Q: The target is Ribonuclease PH: MKRTAVLRRLRRAARDAGVSYDVVELTNHTGVVVGGVRSTLGRHTEIDDVTVRKFFDQYATVLGKGWWR

The starting antibody Fv, with VH and VL each numbered sequentially, is: VH: QVQLQQPGAELVKPGASVKLSCKASGYTSTRYTMHWVKQRPGRGLEWIGRIIARNGFTAYNEKFKSKATLTVDKPSSTAYMALSSLTSADSAVYYCARSGTIGDASYFYWGQGTTLTVSS VL: QAVVTQESALTTSPGETVTLTCRSSTGAVTEAHGANWVQEKPDHLFTGLIGGTSNRFPGVPARFSGSLIGDKAALTITGGQTEDEAIYFCALAHGNLLVFGGGTKLTVL

A: All structures and binding effects here are computed predictions, not measurements.

Q: What does VL A93S, in CDR-L3, do?

A: It ranks worse than the starting design. VL Ala93 has no stable target contact, and with serine the complex cannot be placed reliably. The contacts do not explain the cost of adding a hydroxyl.

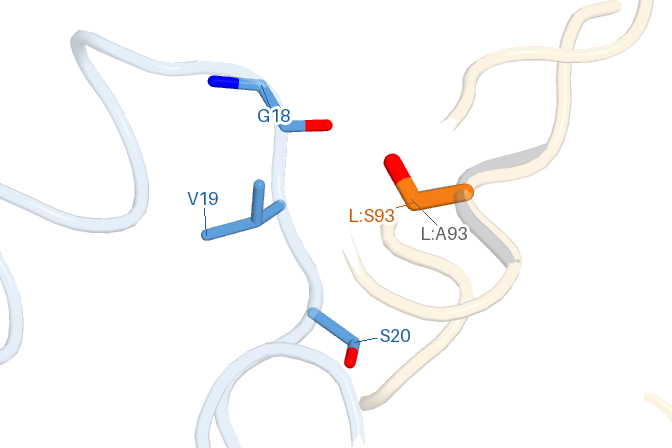
VL A93S is overlaid on the earlier pose near target Gly18, Val19 and Ser20, with the old side chain gray, the new one orange and target residues blue. Each close-up shows one of several predicted models, with close polar atoms joined by dashes; some don't hold up in repeat predictions, and the text doesn't count them.

Q: And VL A93K, at the same position?

A: Predicted binding is essentially unchanged, so alanine stays. Lysine lies against target Gly18, Val19 and Ser20. Elsewhere, VH Arg31 packs against target Arg12, and VH Arg54 gains hydrogen bonds to the target backbone at Trp67 and Arg69. A long side chain apparently fits, but the added contacts bring no net benefit.

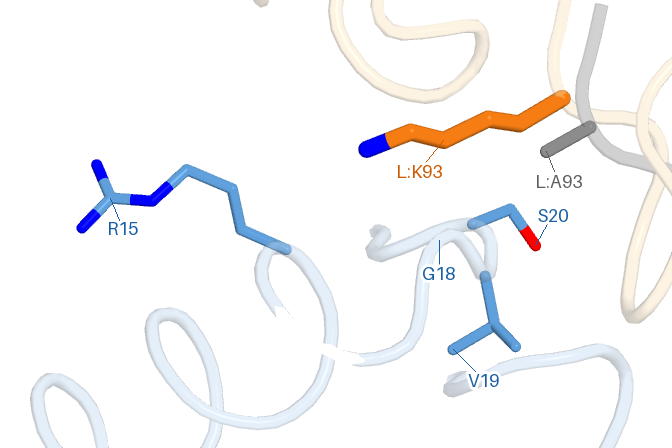
VL A93K is shown with target Arg15, Gly18, Val19 and Ser20.

Q: How does VH S99D fare in CDR-H3?

A: It is predicted to be damaging. VH Ser99 grazes target Asp16, while the variant has no dependable binding pose. A second carboxylate beside Asp16 plausibly causes repulsion.

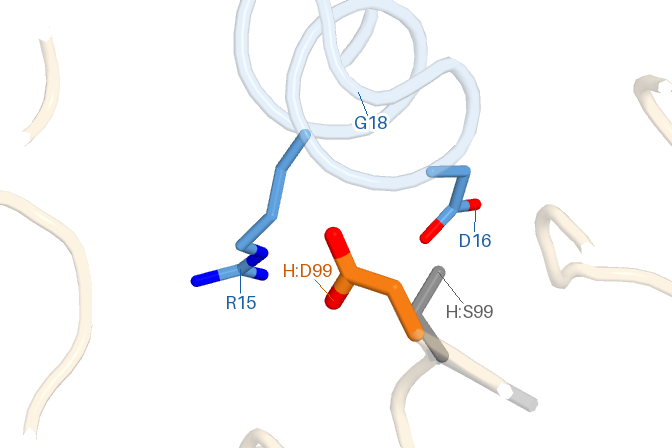
VH S99D appears beside target Arg15, Asp16 and Gly18.

Q: What about VH T33R in CDR-H1?

A: Predicted affinity is lower. VH Thr33 rests on target Ala17, and arginine leaves the docking uncertain. A long, charged side chain may not fit so close to the target helix.

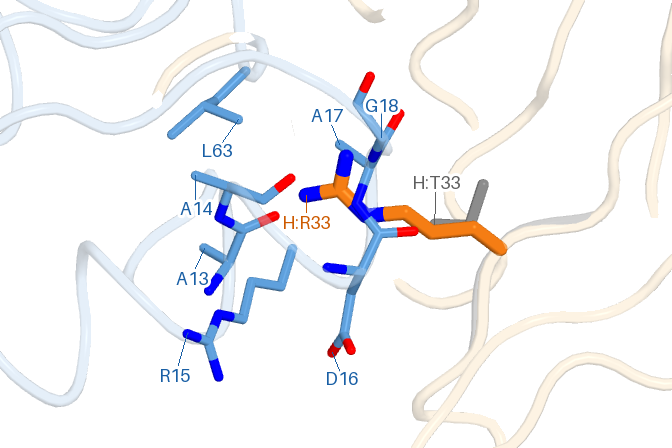
VH T33R is overlaid on the earlier pose near target Asp16, Ala17 and Leu63.

Q: What happens with VH R50V in CDR-H2?

A: It ranks lower, so the starting design still stands. VH Arg50 hydrogen-bonds to the backbone of target Val62, and no reliable pose emerges with valine. The likely reason is that valine has neither the reach nor a side-chain donor for that bond.

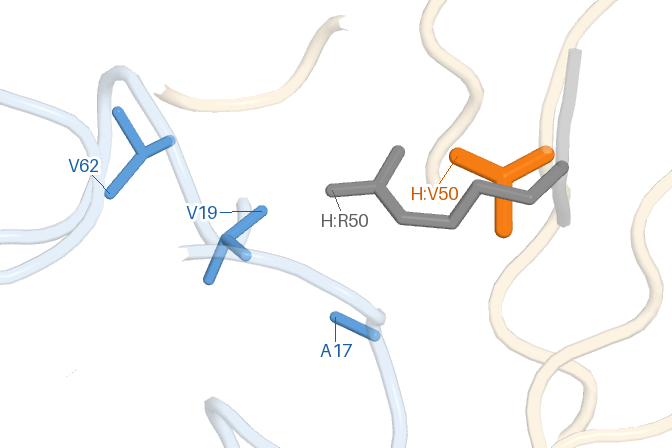
VH R50V is overlaid on the earlier pose near target Ala17, Val19 and Val62.

Q: And VH R31H in CDR-H1?

A: This swap ranks better and gives the best design so far. VH Arg31 sits near target Arg12, positive against positive, whereas the mostly neutral histidine makes no persistent contact. The pose shifts: VH Arg54 hydrogen-bonds to the backbone of target Arg69, VH Thr101 meets target Arg12, and VL Ala32 forms a backbone-to-backbone hydrogen bond with target Tyr21. Relief of repulsion probably allows this rearrangement.

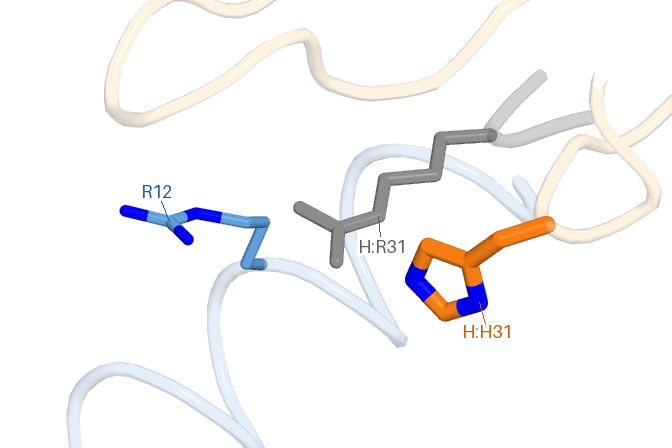
VH R31H is shown with target Arg12.

Q: With that carried forward, what does VH F57V do in CDR-H2?

A: Predicted binding is sharply reduced. VH Phe57 covers the target loop from Thr61 to Gly64, and the valine variant cannot be docked with confidence. A small branched side chain presumably cannot replace the ring's broad surface.

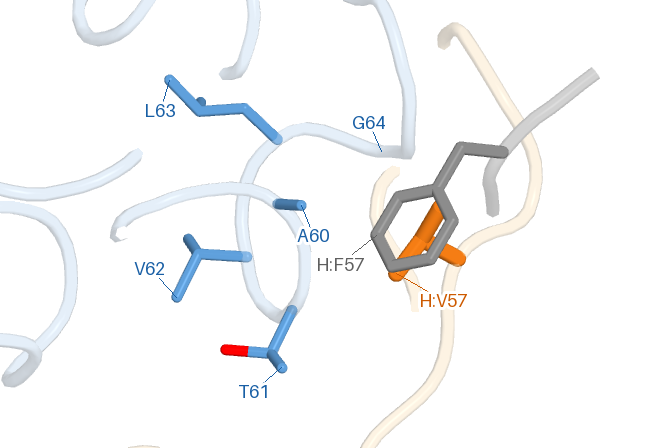
VH F57V appears with the target stretch from Ala60 to Gly64.

Q: What about nearby VH N55W?

A: It ranks far worse. VH Asn55 hydrogen-bonds to the backbone of target Leu63; with tryptophan, the pose is uncertain. The bulky indole probably both loses that bond and crowds the loop.

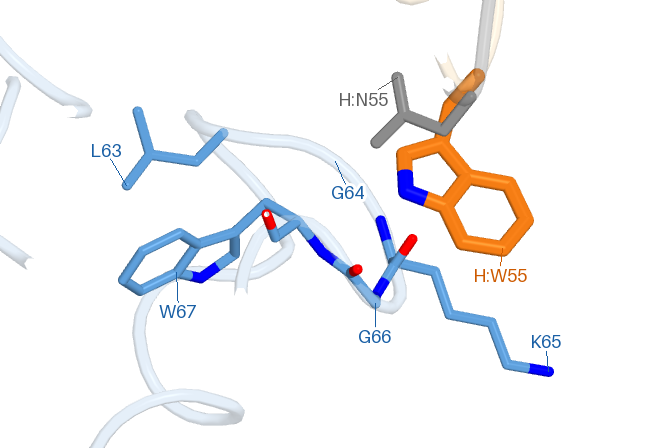
VH N55W is shown beside the target stretch from Leu63 to Trp67.

Q: How does the round with VH S106Y, in CDR-H3, turn out?

A: Predicted affinity is much lower. VH Ser106 has no lasting target contact, and tyrosine yields no trustworthy pose. No lost contact explains this, though there may be too little room for a ring.

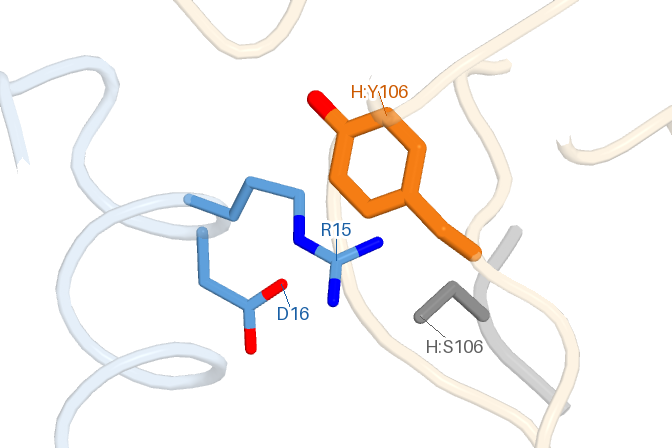
VH S106Y appears near target Arg15 and Asp16.

Q: And VH I52V in CDR-H2?

A: The variant ranks lower. VH Ile52 packs against target Leu63, which valine, one carbon smaller, only brushes. VH Thr33 also loses its packing against target Asp16, and VH Asn55 its hydrogen bond to the Leu63 backbone. That extra carbon seems to help seat the neighbouring contacts.

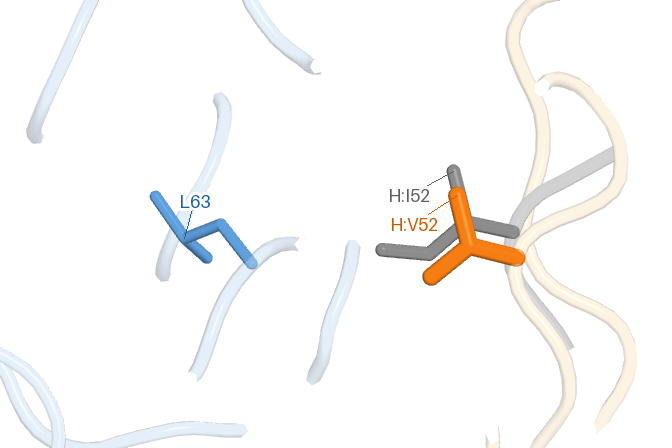
VH I52V is shown with target Leu63.

Q: What does VL A32I do in CDR-L1?

A: This swap is predicted to be damaging. VL Ala32 pairs its backbone with that of target Tyr21 and touches target Asp22, while isoleucine leaves the placement unresolved. Its branched bulk may hold the backbones apart.

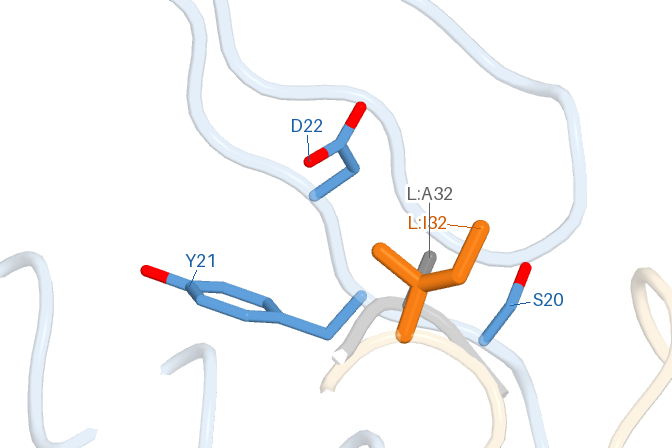
VL A32I appears beside target Ser20, Tyr21 and Asp22.

Q: What about VL G51D, in the framework?

A: It ranks far higher and joins VH R31H in the best design so far. VL Gly51 has no consistent contact, and aspartate only skims target Arg15. So light a touch hardly explains the gain, but attraction to the target's arginine-rich helix is a reasonable inference.

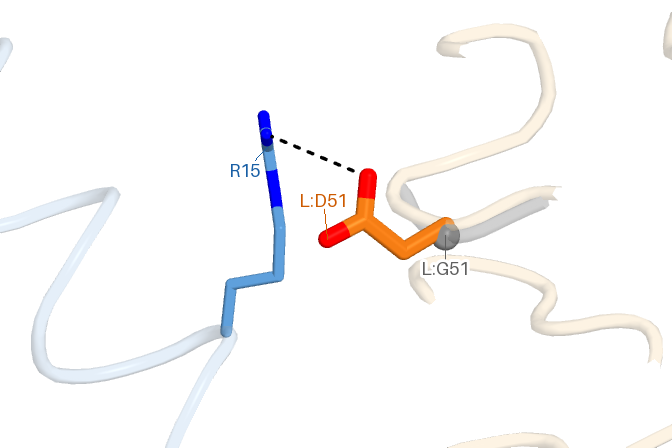
VL G51D is shown with target Arg15.

Q: How does VH D104E fare in CDR-H3?

A: Predicted binding is reduced. VH Asp104 forms a salt bridge with target Arg12, which glutamate scarcely contacts. Since the charge is the same, the extra methylene probably misplaces the carboxylate.

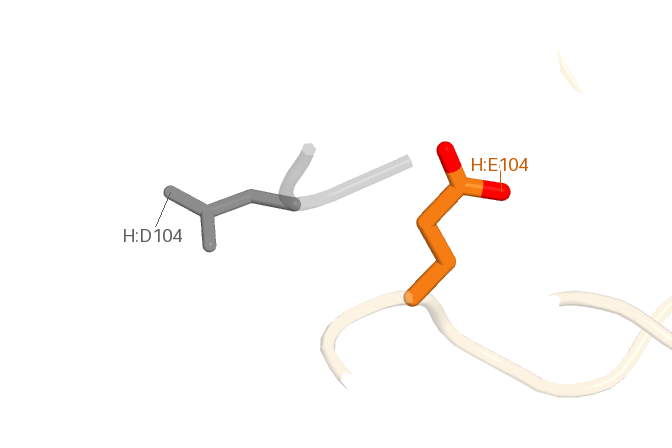
VH D104E is shown with the old binder overlaid on the new pose and no target residue close enough to draw.

Q: And VH R54Q in CDR-H2?

A: It is predicted to be advantageous and is kept. VH Arg54 lies against target Arg69 and hydrogen-bonds to its backbone. Glutamine retains that bond, adds one to the backbone of target Gly66 and rests on target Trp67. VH His31 now bonds to the Arg69 backbone too. A neutral amide likely suits this spot by offering hydrogen bonds without pairing positive charges.

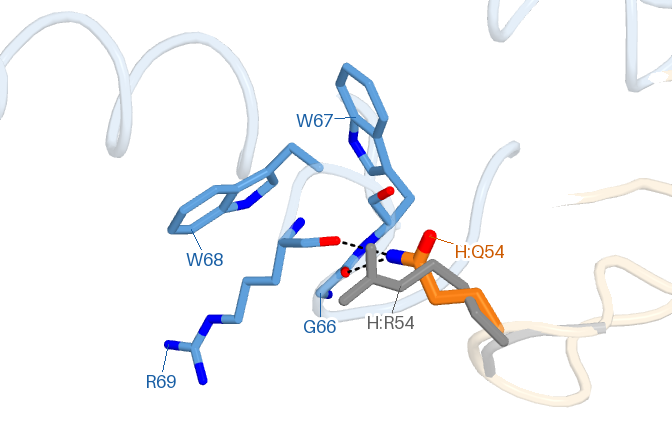
VH R54Q appears with target Gly66, Trp67, Trp68 and Arg69.

Q: What does VL G34M do in CDR-L1?

A: It is predicted to be tolerated, ranking about level with the best design so far, and glycine stays. VL Gly34 grazes target Arg15, while methionine lies against target Arg11, Arg15 and Tyr21. The contacts do not reveal why this packing earns nothing.

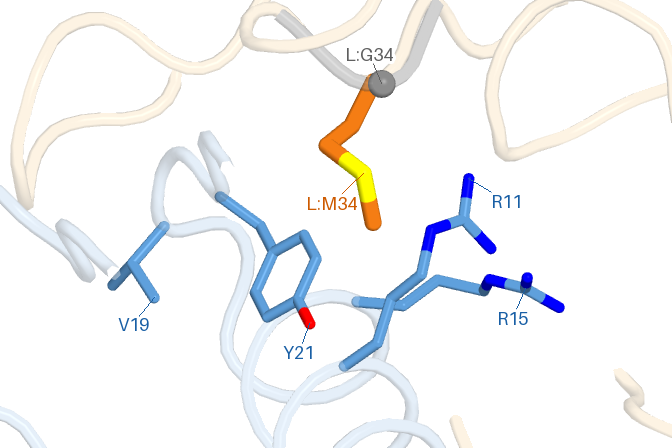
VL G34M is shown with target Arg11, Arg15, Val19 and Tyr21.

Q: What about VL L98N in CDR-L3?

A: It ranks far lower. VL Leu98 lightly touches target Gly18, and asparagine hydrogen-bonds to that residue's backbone. VH Thr33 also gains a hydrogen bond to target Asp16, and VH Ser106 one to the backbone of target Arg15. These gains do not explain the drop; perhaps leucine provides hydrophobic support within the antibody.

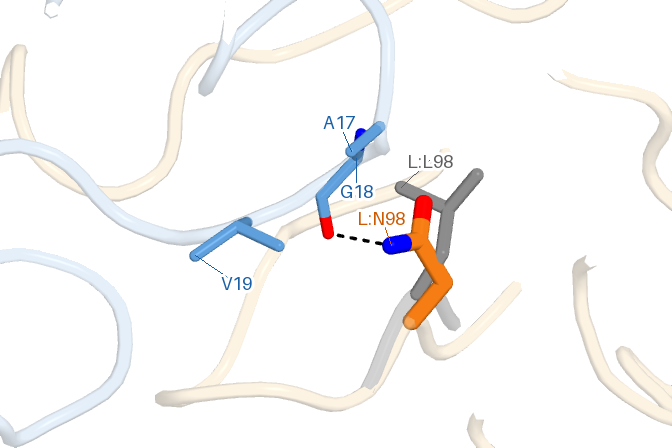
VL L98N appears beside target Ala17, Gly18 and Val19.

Q: Which design ranks best overall?

A: The one carrying VH R31H + VH R54Q + VL G51D, which ranks far better than the start and has a confidently predicted interface: VH: QVQLQQPGAELVKPGASVKLSCKASGYTSTHYTMHWVKQRPGRGLEWIGRIIAQNGFTAYNEKFKSKATLTVDKPSSTAYMALSSLTSADSAVYYCARSGTIGDASYFYWGQGTTLTVSS VL: QAVVTQESALTTSPGETVTLTCRSSTGAVTEAHGANWVQEKPDHLFTGLIDGTSNRFPGVPARFSGSLIGDKAALTITGGQTEDEAIYFCALAHGNLLVFGGGTKLTVL

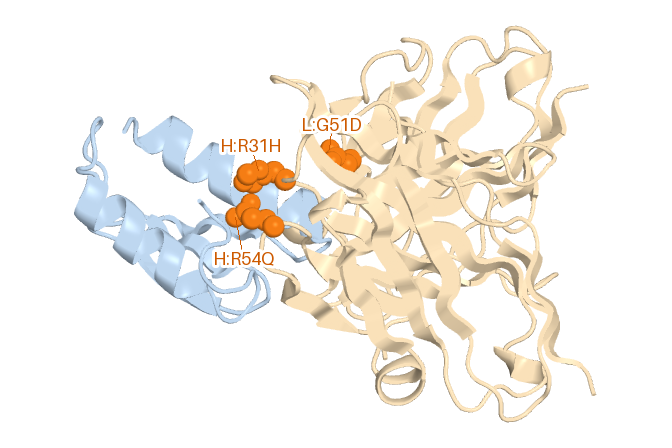
The whole final complex shows the target in pale blue, the binder in pale orange and the side chains changed from the start as orange spheres.

Q: What does this target want from a binder?

A: The predictions favor a close fit of CDR-H2 to the target loop from Thr61 to Arg69. That means an aromatic ring at VH Phe57, the full hydrophobic bulk of VH Ile52, and hydrogen bonds to the target backbone from VH Arg50, Gln54 and Asn55.

Around target Asp16 and Ala17, they favor compact, uncharged VH Thr33 and Ser99; VH His35 also contacts this patch but is untested. Along target Val19 to Asp22, small VL Ala32 and Gly95 pair backbone to backbone, with VL Ala93 packing alongside.

Near the target's arginines, neutral or acidic residues are preferred: VH His31, VH Gln54 and VL Asp51, which forms a salt bridge with target Arg12 in the final model. At VH position 104, aspartate ranks above glutamate.

The predictions argue against facing like charges, trimming the hydrophobic residues of CDR-H2, adding bulk at VH Thr33, Asn55 or Ser106 or at VL Ala32, and putting small polar residues in place of VL Ala93 or Leu98. Extra contacts alone do not ensure higher predicted affinity.